Researcher: The binder covers a surface made mostly of strands, with a few adjoining loop residues, on a DUF4307 domain-containing protein from Dermacoccaceae.

The target sequence is MPLPRPAPGQAKWWVIGTVGVALGVALATWWGISASQGVTWNDAGHSIVDDRSVQVRFDVTADTDKGVTCSIKALAVDHSTVGSKQVAYPPSKYPSTRYVATIATTERATTATVDSCEYTP

The starting antibody Fv is VH: EVQLVESGGGLVQPGGSLRLSCAASGFTFSDAVYHWVRQSPGKGLEWVARIFTENGGTRYADSVKGRFTISADTSKNTAYLQMNSLRAEDTAIYYCSRSDEEYAYALAYWGQGTLVTVSS VL: DIQMTQSPILLSASVGDRVTITCRASQDTDNEFAWYQQRTNGSPRLLIYSDNRLNSGVPSRFSGSRSGTDFTLTISSLQPEDIADYYCQQHNIDYITFGAGTKVEIK

Backbone model:
Amino acid sequence: MPLPRPAPGQAKWWVIGTVGVALGVALATWWGISASQGVTWNDAGHSIVDDRSVQVRFDVTADTDKGVTCSIKALAVDHSTVGSKQVAYPPSKYPSTRYVATIATTERATTATVDSCEYTP
Amino acid sequence: EVQLVESGGGLVQPGGSLRLSCAASGFTFSDAVYHWVRQSPGKGLEWVARIFTENGGTRYADSVKGRFTISADTSKNTAYLQMNSLRAEDTAIYYCSRSDEEYAYALAYWGQGTLVTVSS
Amino acid sequence: DIQMTQSPILLSASVGDRVTITCRASQDTDNEFAWYQQRTNGSPRLLIYSDNRLNSGVPSRFSGSRSGTDFTLTISSLQPEDIADYYCQQHNIDYITFGAGTKVEIK
Repeated sequence: MPLPRPAPGQAKWWVIGTVGVALGVALATWWGISASQGVTWNDAGHSIVDDRSVQVRFDVTADTDKGVTCSIKALAVDHSTVGSKQVAYPPSKYPSTRYVATIATTERATTATVDSCEYTP
Repeated sequence: EVQLVESGGGLVQPGGSLRLSCAASGFTFSDAVYHWVRQSPGKGLEWVARIFTENGGTRYADSVKGRFTISADTSKNTAYLQMNSLRAEDTAIYYCSRSDEEYAYALAYWGQGTLVTVSS
Repeated sequence: DIQMTQSPILLSASVGDRVTITCRASQDTDNEFAWYQQRTNGSPRLLIYSDNRLNSGVPSRFSGSRSGTDFTLTISSLQPEDIADYYCQQHNIDYITFGAGTKVEIK
């Protein structure tokens, strides 16, 4: 299958087309990255309740007119997941809000953390 | 309607025992933390004990450790405080309170209180 | 164990005044913070939790804030029905500590 060969003087169209595709890909990539960001979170610690429970504290920064759904998990000493939970929160009137959640575990956890938060549809 | 109703208060002599009850209605008993908080004129509000109803995990204030026992019966939607070796300084109104995840485990629900008087 | 130093013990103000009650924790912590109101012969009532979030049914004239170990309850315009005792509180999984309380009255 031969590659296309532009006529003399046609090389500028190949350059323009390549630049156009590259710009389109860059804009689509930038737009996709921007659209996937809008909720941020930070861990604010955890507390071991007992051999089957752990509490996680975290801050969520998000739009005040949207609810958020967060996935949280508890880990054992070997880093295996021993509990997980998904919690939906209504819109907060504060840009950053502290939440506390308790995760039931199948064995003793050593830590708990937030996997992710996203806007509730 | 959600409600917490304490009962079992009364007059008791020093060294005596008393069992307080906190009947919960209008919400799921097993997904919360139940507390006893007492109030006397000299101390204001003083937290006494709590129990996680899901797993039975308990915590106590140092002032009551070894003398008081908090427990729960999920089939009766009731939390209990067994008070032994009572002292005059245990005289107070005892409130039952409930905390849950919705309020970041702040004490969002309170009963009316029950009076315990320890006097010879 | 974390001590809560609440001030003032007694606050006298006129209707319409802005009043401020302060609690200081004895050390900086990740603990949750709350404010409670107790009217004469009533049970405590949760006003503010998570430092600054209003409980359902609490008038918007109440607000809470945190700066380091200092926690503040503010009533922007004191009303006659706000006559009560006010308690700050911190809590974690192991224990709960209340401040000594502030009596608010109308002068």

Modeller: Every structure and binding effect here comes from computational prediction, not measurement. Numbering runs sequentially along each chain, without an antibody scheme, and binder residues are marked heavy or light.

Researcher: What does heavy A104P do to binding strength?

Modeller: Predicted binding strength falls sharply. Heavy Ala104, in CDR-H3, rests against target Val100, and with proline there is no reliable pose. Proline's ring restricts the backbone and removes its amide hydrogen, which may distort the loop.

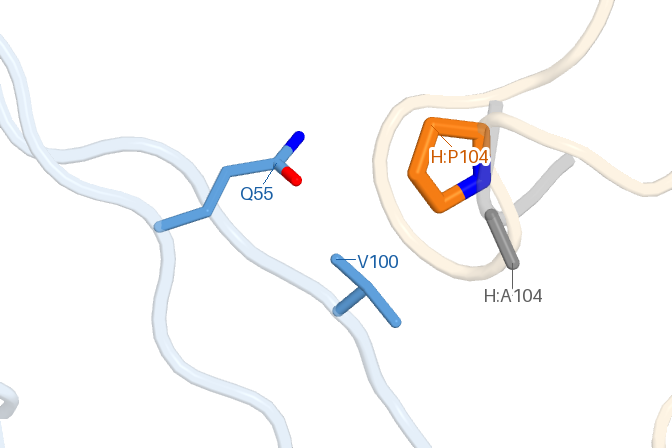
Heavy A104P near target Gln55 and Val100, with the old side chain gray, the new one orange and target residues blue. Only one of the repeated predictions is pictured each time, with dashes for its possible hydrogen bonds; the discussion ignores those that don't recur across predictions.

Researcher: Does light H91G improve or worsen binding?

Modeller: Neither; it is predicted to be neutral and is not kept. Neither histidine nor glycine at this CDR-L3 position holds a steady contact, although light Asp30 now meets target Ala44.

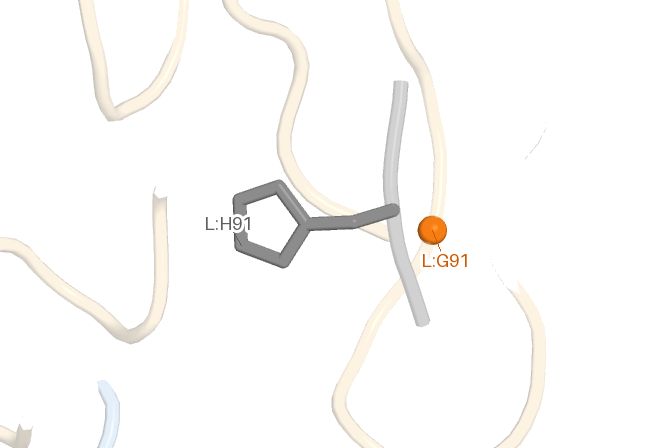
Light H91G, with no target residue close enough to draw.

Researcher: Does light S50D gain or lose affinity?

Modeller: It loses much of its predicted affinity. Light Ser50, in CDR-L2, grazes target Arg98. Aspartate might seem a natural partner for arginine, but the binder's placement becomes uncertain. The site may favor a small, uncharged side chain.

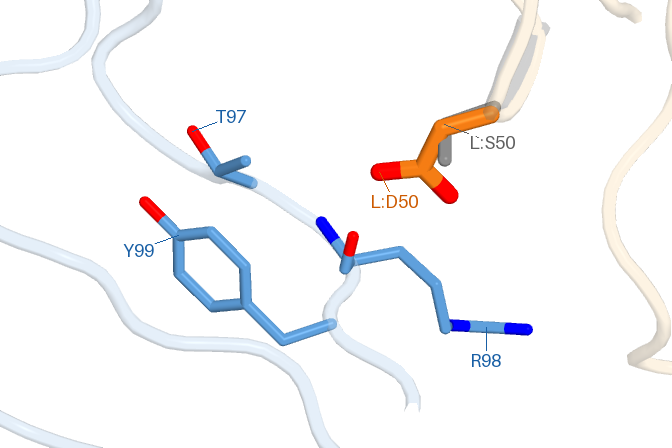
Light S50D laid onto the earlier pose, near target Thr97, Arg98 and Tyr99.

Researcher: How does heavy A104P + light D94N alter the interaction?

Modeller: The modelled interaction is greatly diminished, with no dependable pose. Light Asp94, in CDR-L3, has no stable contact to lose. The proline alone is similarly damaging, so this trial says little about the asparagine.

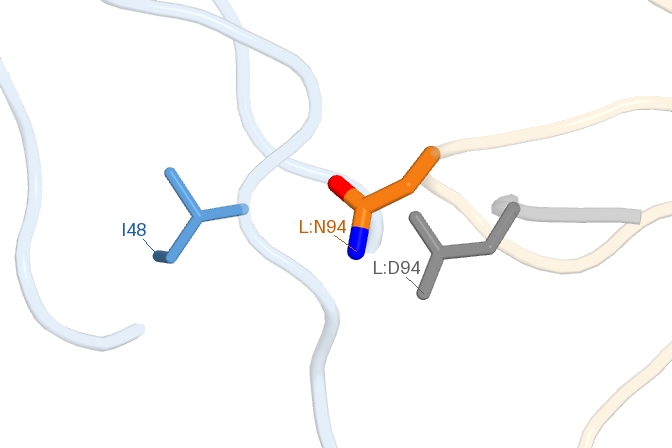
Light D94N near target Ile48.

Researcher: What is the impact of light N92D + light D94N?

Modeller: Predicted binding strength increases, making this the current lead. Neither original CDR-L3 residue engages the target steadily. Now light Asn94 hydrogen-bonds to the backbone of target Ile48, and light Asp92 brushes target Ser47, Gln55 and Arg57. Light Asp30 also meets target Ala44. Asparagine's side chain can donate a hydrogen bond where aspartate's cannot, which may help, but neither substitution is isolated.

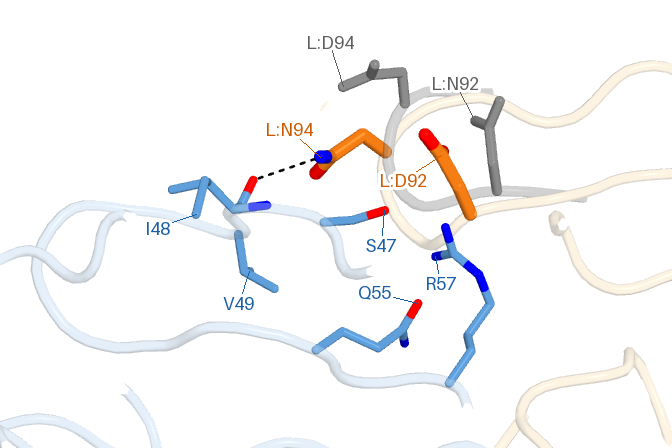
Light N92D + light D94N near target Ser47, Ile48, Gln55 and Arg57.

Researcher: Does heavy A104P improve or worsen this new lead?

Modeller: It greatly worsens predicted binding. Alanine's contact with target Val100 again gives way to an uncertain pose, so the light-chain changes do not offset it.

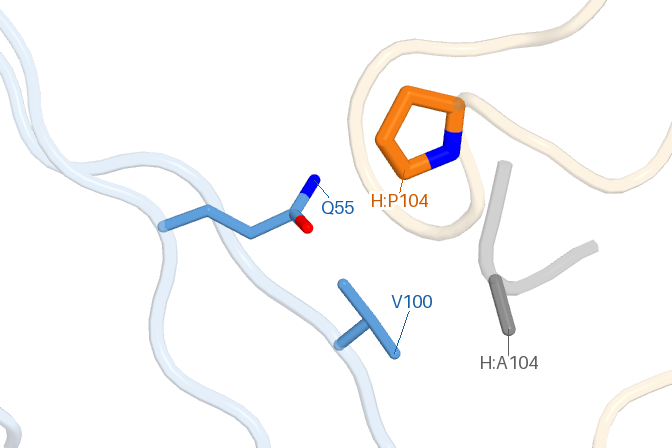
Heavy A104P laid onto the earlier pose, near target Gln55 and Val100.

Researcher: Is affinity gained or lost with light N52F?

Modeller: Neither; expected affinity is about the same, and the current lead stays. Light Asn52, in CDR-L2, lies against target Tyr94 and shares a backbone hydrogen bond with it. Phenylalanine keeps only the packing, its ring perhaps making up for the bond.

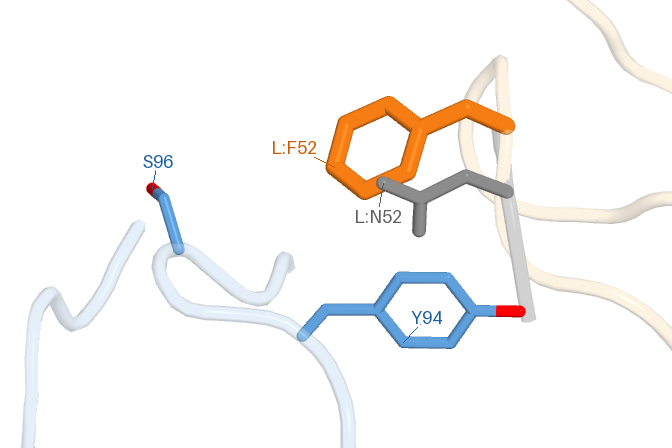
Light N52F near target Tyr94 and Ser96.

Researcher: What happens to the interaction with heavy E101D + light E32D?

Modeller: It is diminished in the prediction. Heavy Glu101, in CDR-H3, forms a salt bridge with target Lys85, touches target Ala101 and hydrogen-bonds to the backbone of target Thr102. Light Glu32, in CDR-L1, lies against target Arg98 and Val100. Aspartates keep the charge but may lack the reach. With no trustworthy pose and both changed together, the cause stays open.

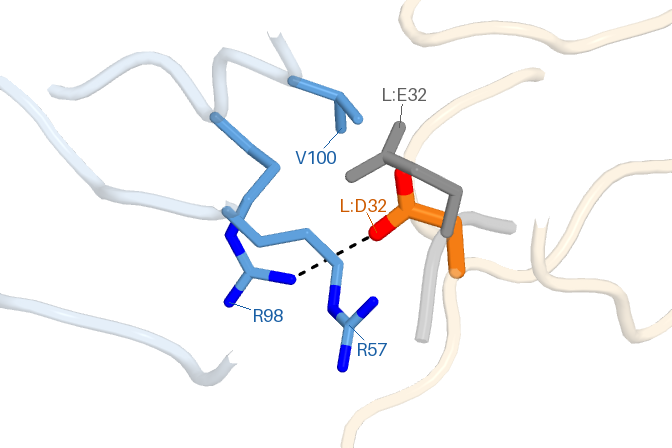
Light E32D near target Arg57, Arg98 and Val100.

Researcher: How does light N31G + light S50Y affect binding strength?

Modeller: Computed binding strength drops steeply, and the pose is unresolved. In the current lead, light Asn31 in CDR-L1 skims target Arg57 and Arg98, while light Ser50 hydrogen-bonds to the latter's backbone. Tyrosine, like aspartate, may not fit where serine does, though the glycine could also loosen its loop.

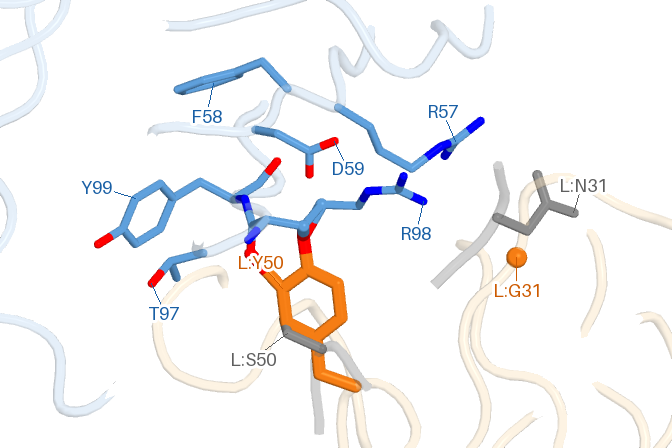
Light N31G + light S50Y near target Arg57, Thr97, Arg98 and Tyr99.

Researcher: Is binding better or worse with light R53Y?

Modeller: It is predicted to be far worse. Light Arg53, in CDR-L2, lies along target Tyr94 and Thr97, and the variant has no convincing placement. A rigid ring may be unable to follow the surface as flexible arginine does.

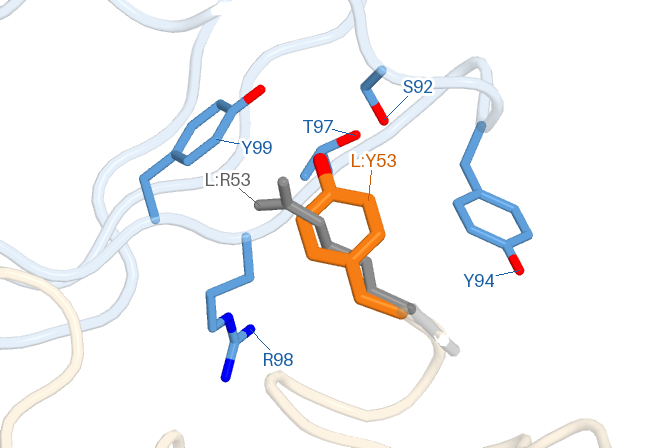
Light R53Y laid onto the earlier pose, near target Tyr94, Thr97 and Arg98.

Researcher: Does heavy R50I + light I93P gain or lose affinity?

Modeller: It suffers a large predicted loss. Heavy Arg50, in CDR-H2, just reaches target Val49, while light Ile93, in CDR-L3, sits against target Val49 and Gln55. No reliable pose remains. Proline may reshape its loop, but losing the arginine could matter too.

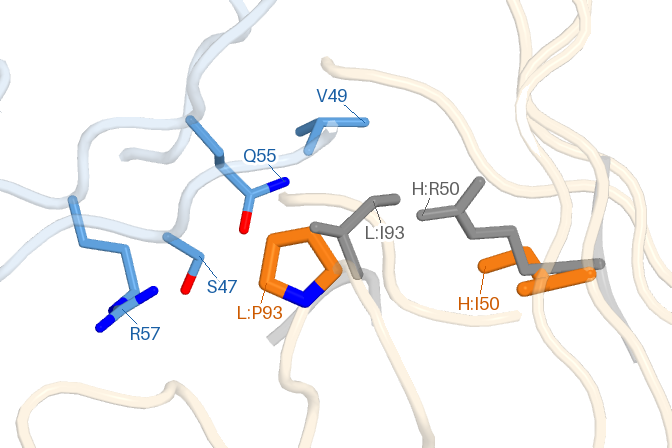
Heavy R50I + light I93P laid onto the earlier pose, near target Val49 and Gln55.

Researcher: How does heavy E102I + light I93V change the interaction?

Modeller: The modelled interaction is enhanced, and both join the current lead. Heavy Glu102, in CDR-H3, has no lasting contact, whereas isoleucine settles against target Tyr89 and Pro90. Light Val93 retains the contacts with target Val49 and Gln55. The new nonpolar packing plausibly helps, though the pair shares the credit.

Elsewhere, heavy Glu54, Glu101 and Tyr105 gain packing with target Ala104, Val87 and Ala101, respectively. Hydrogen bonds from heavy Asn55 to target Asp50 and heavy Glu101 to target Thr102 disappear, as does light Asp30's contact with target Ala44.

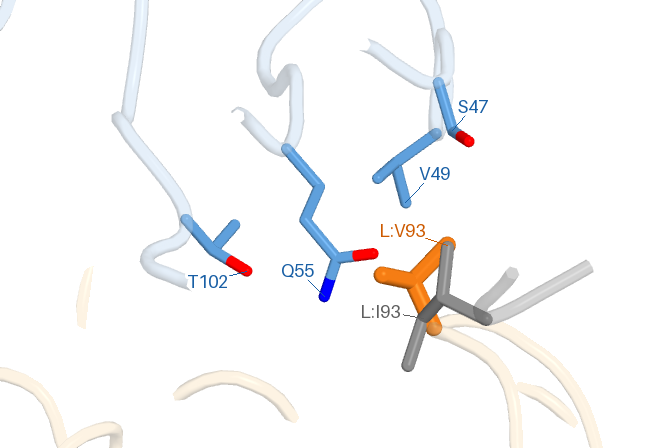
Light I93V near target Ser47, Val49, Gln55 and Thr102.

Researcher: What does heavy I102L + heavy Y105H do to binding strength?

Modeller: Predicted strength decreases greatly. Leucine still covers target Tyr89 and Pro90. Heavy Tyr105, also in CDR-H3, rests on target Val100 and Ala101 and hydrogen-bonds to both the backbone and side chain of target Thr102. Histidine keeps only the Val100 contact, so its shorter reach is the likelier cause, though unproven. Heavy Glu101 also leaves target Val87. New contacts, including a salt bridge between light Glu32 and target Arg98, do not compensate.

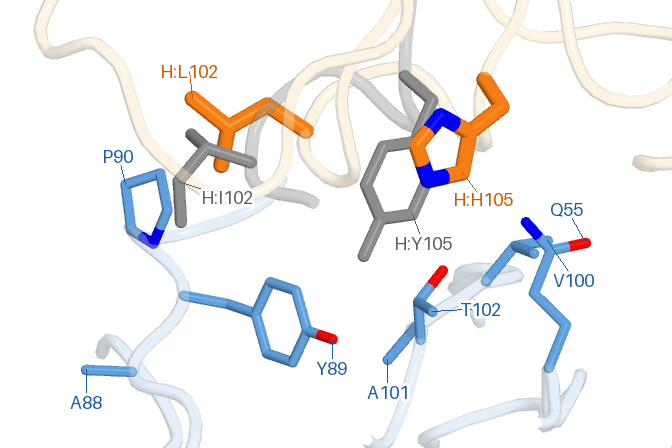
Heavy I102L + heavy Y105H near target Tyr89, Pro90, Val100, Ala101 and Thr102.

Researcher: Does heavy V33F improve or worsen binding?

Modeller: It greatly improves predicted binding and becomes the current lead. Heavy Val33, in CDR-H1, makes no consistent contact, but phenylalanine reaches target Thr102. Heavy Phe52 also gains target Ala104, while heavy Glu101 loses target Ala101. The larger ring probably fills space that valine leaves empty.

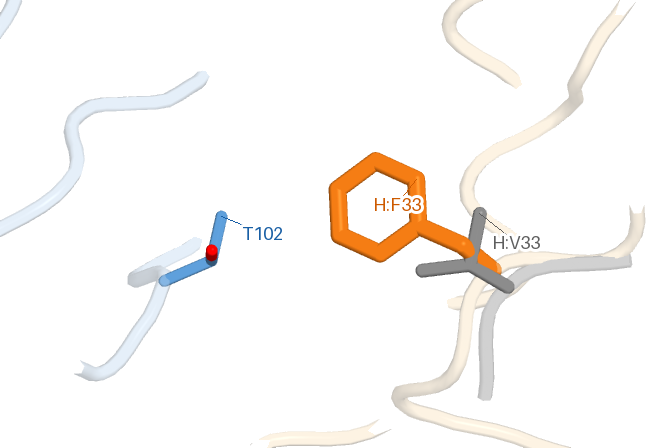
Heavy V33F near target Thr102.

Researcher: Does affinity rise or fall with heavy A104P + light E32D?

Modeller: Expected affinity falls steeply, with no settled pose. In this lead, heavy Ala104 only grazes target Val100 and light Glu32 has no steady partner, so contacts explain little. Backbone strain would fit every trial containing this proline.

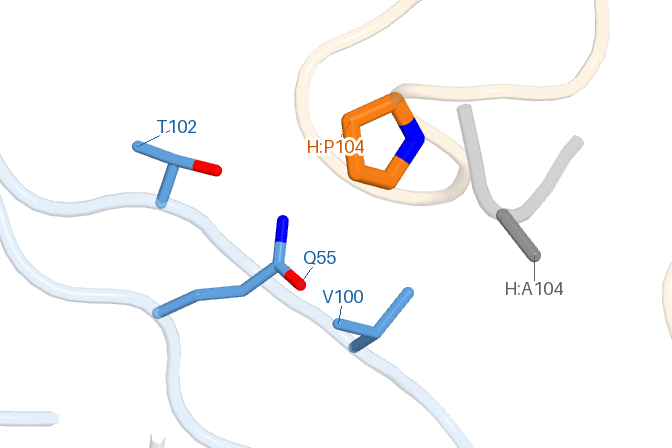
Heavy A104P laid onto the earlier pose, near target Gln55, Val100 and Thr102.

Researcher: How does heavy G57S alter the interaction?

Modeller: The computed interaction is essentially unaltered, so serine is not kept. Heavy Gly57, in CDR-H2, lightly touches target Asp50, and serine hydrogen-bonds to it. Target Ser53 gains a hydrogen bond with heavy Asn55 but loses packing with heavy Phe52, so the changes may cancel.

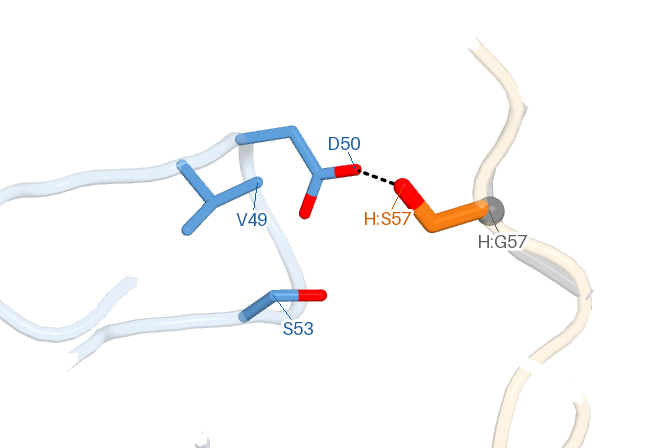
Heavy G57S near target Val49, Asp50 and Ser53.

Researcher: Which design is best overall?

Modeller: The one carrying heavy V33F + heavy E102I + light N92D + light I93V + light D94N. It has a confidently modelled interface and is predicted to bind far better than the start.

Its sequence is VH: EVQLVESGGGLVQPGGSLRLSCAASGFTFSDAFYHWVRQSPGKGLEWVARIFTENGGTRYADSVKGRFTISADTSKNTAYLQMNSLRAEDTAIYYCSRSDEIYAYALAYWGQGTLVTVSS VL: DIQMTQSPILLSASVGDRVTITCRASQDTDNEFAWYQQRTNGSPRLLIYSDNRLNSGVPSRFSGSRSGTDFTLTISSLQPEDIADYYCQQHDVNYITFGAGTKVEIK

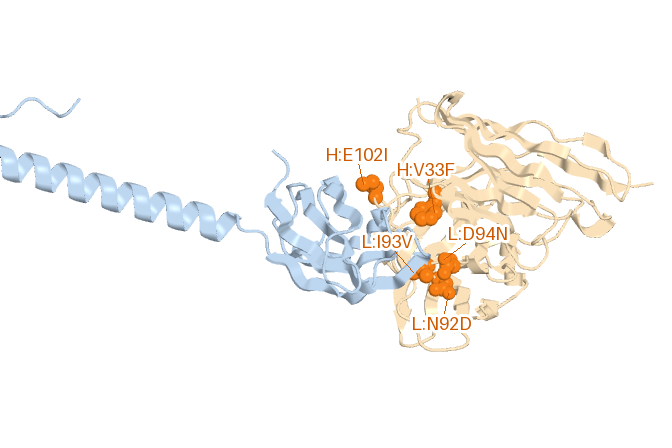
The final complex, with the target pale blue, the binder pale orange and side chains that differ from the start as orange spheres.

Researcher: What does this target want from a binder?

Modeller: The predictions favor aromatic side chains around target Thr102: heavy Phe33, heavy Phe52 and heavy Tyr105, which adds hydrogen bonds. They favor branched nonpolar residues on either side, with heavy Ile102 against target Pro90 and light Val93 against target Val49. Long charged side chains complete the interface: heavy Arg59 and light Arg53 bond to the target backbone at Val49 and Arg98, and heavy Glu101 lies on target Val87 and Tyr89. Heavy Asp31 pairs with target Lys85, and light Asp92 and Asn94 are favored together.

The predictions disfavor proline at heavy 104, aspartate at light 50 and tyrosine at light 53. Less certainly, since the evidence comes from paired substitutions, they argue against shortening heavy Tyr105 or Glu101, tyrosine at light 50 and proline at light 93.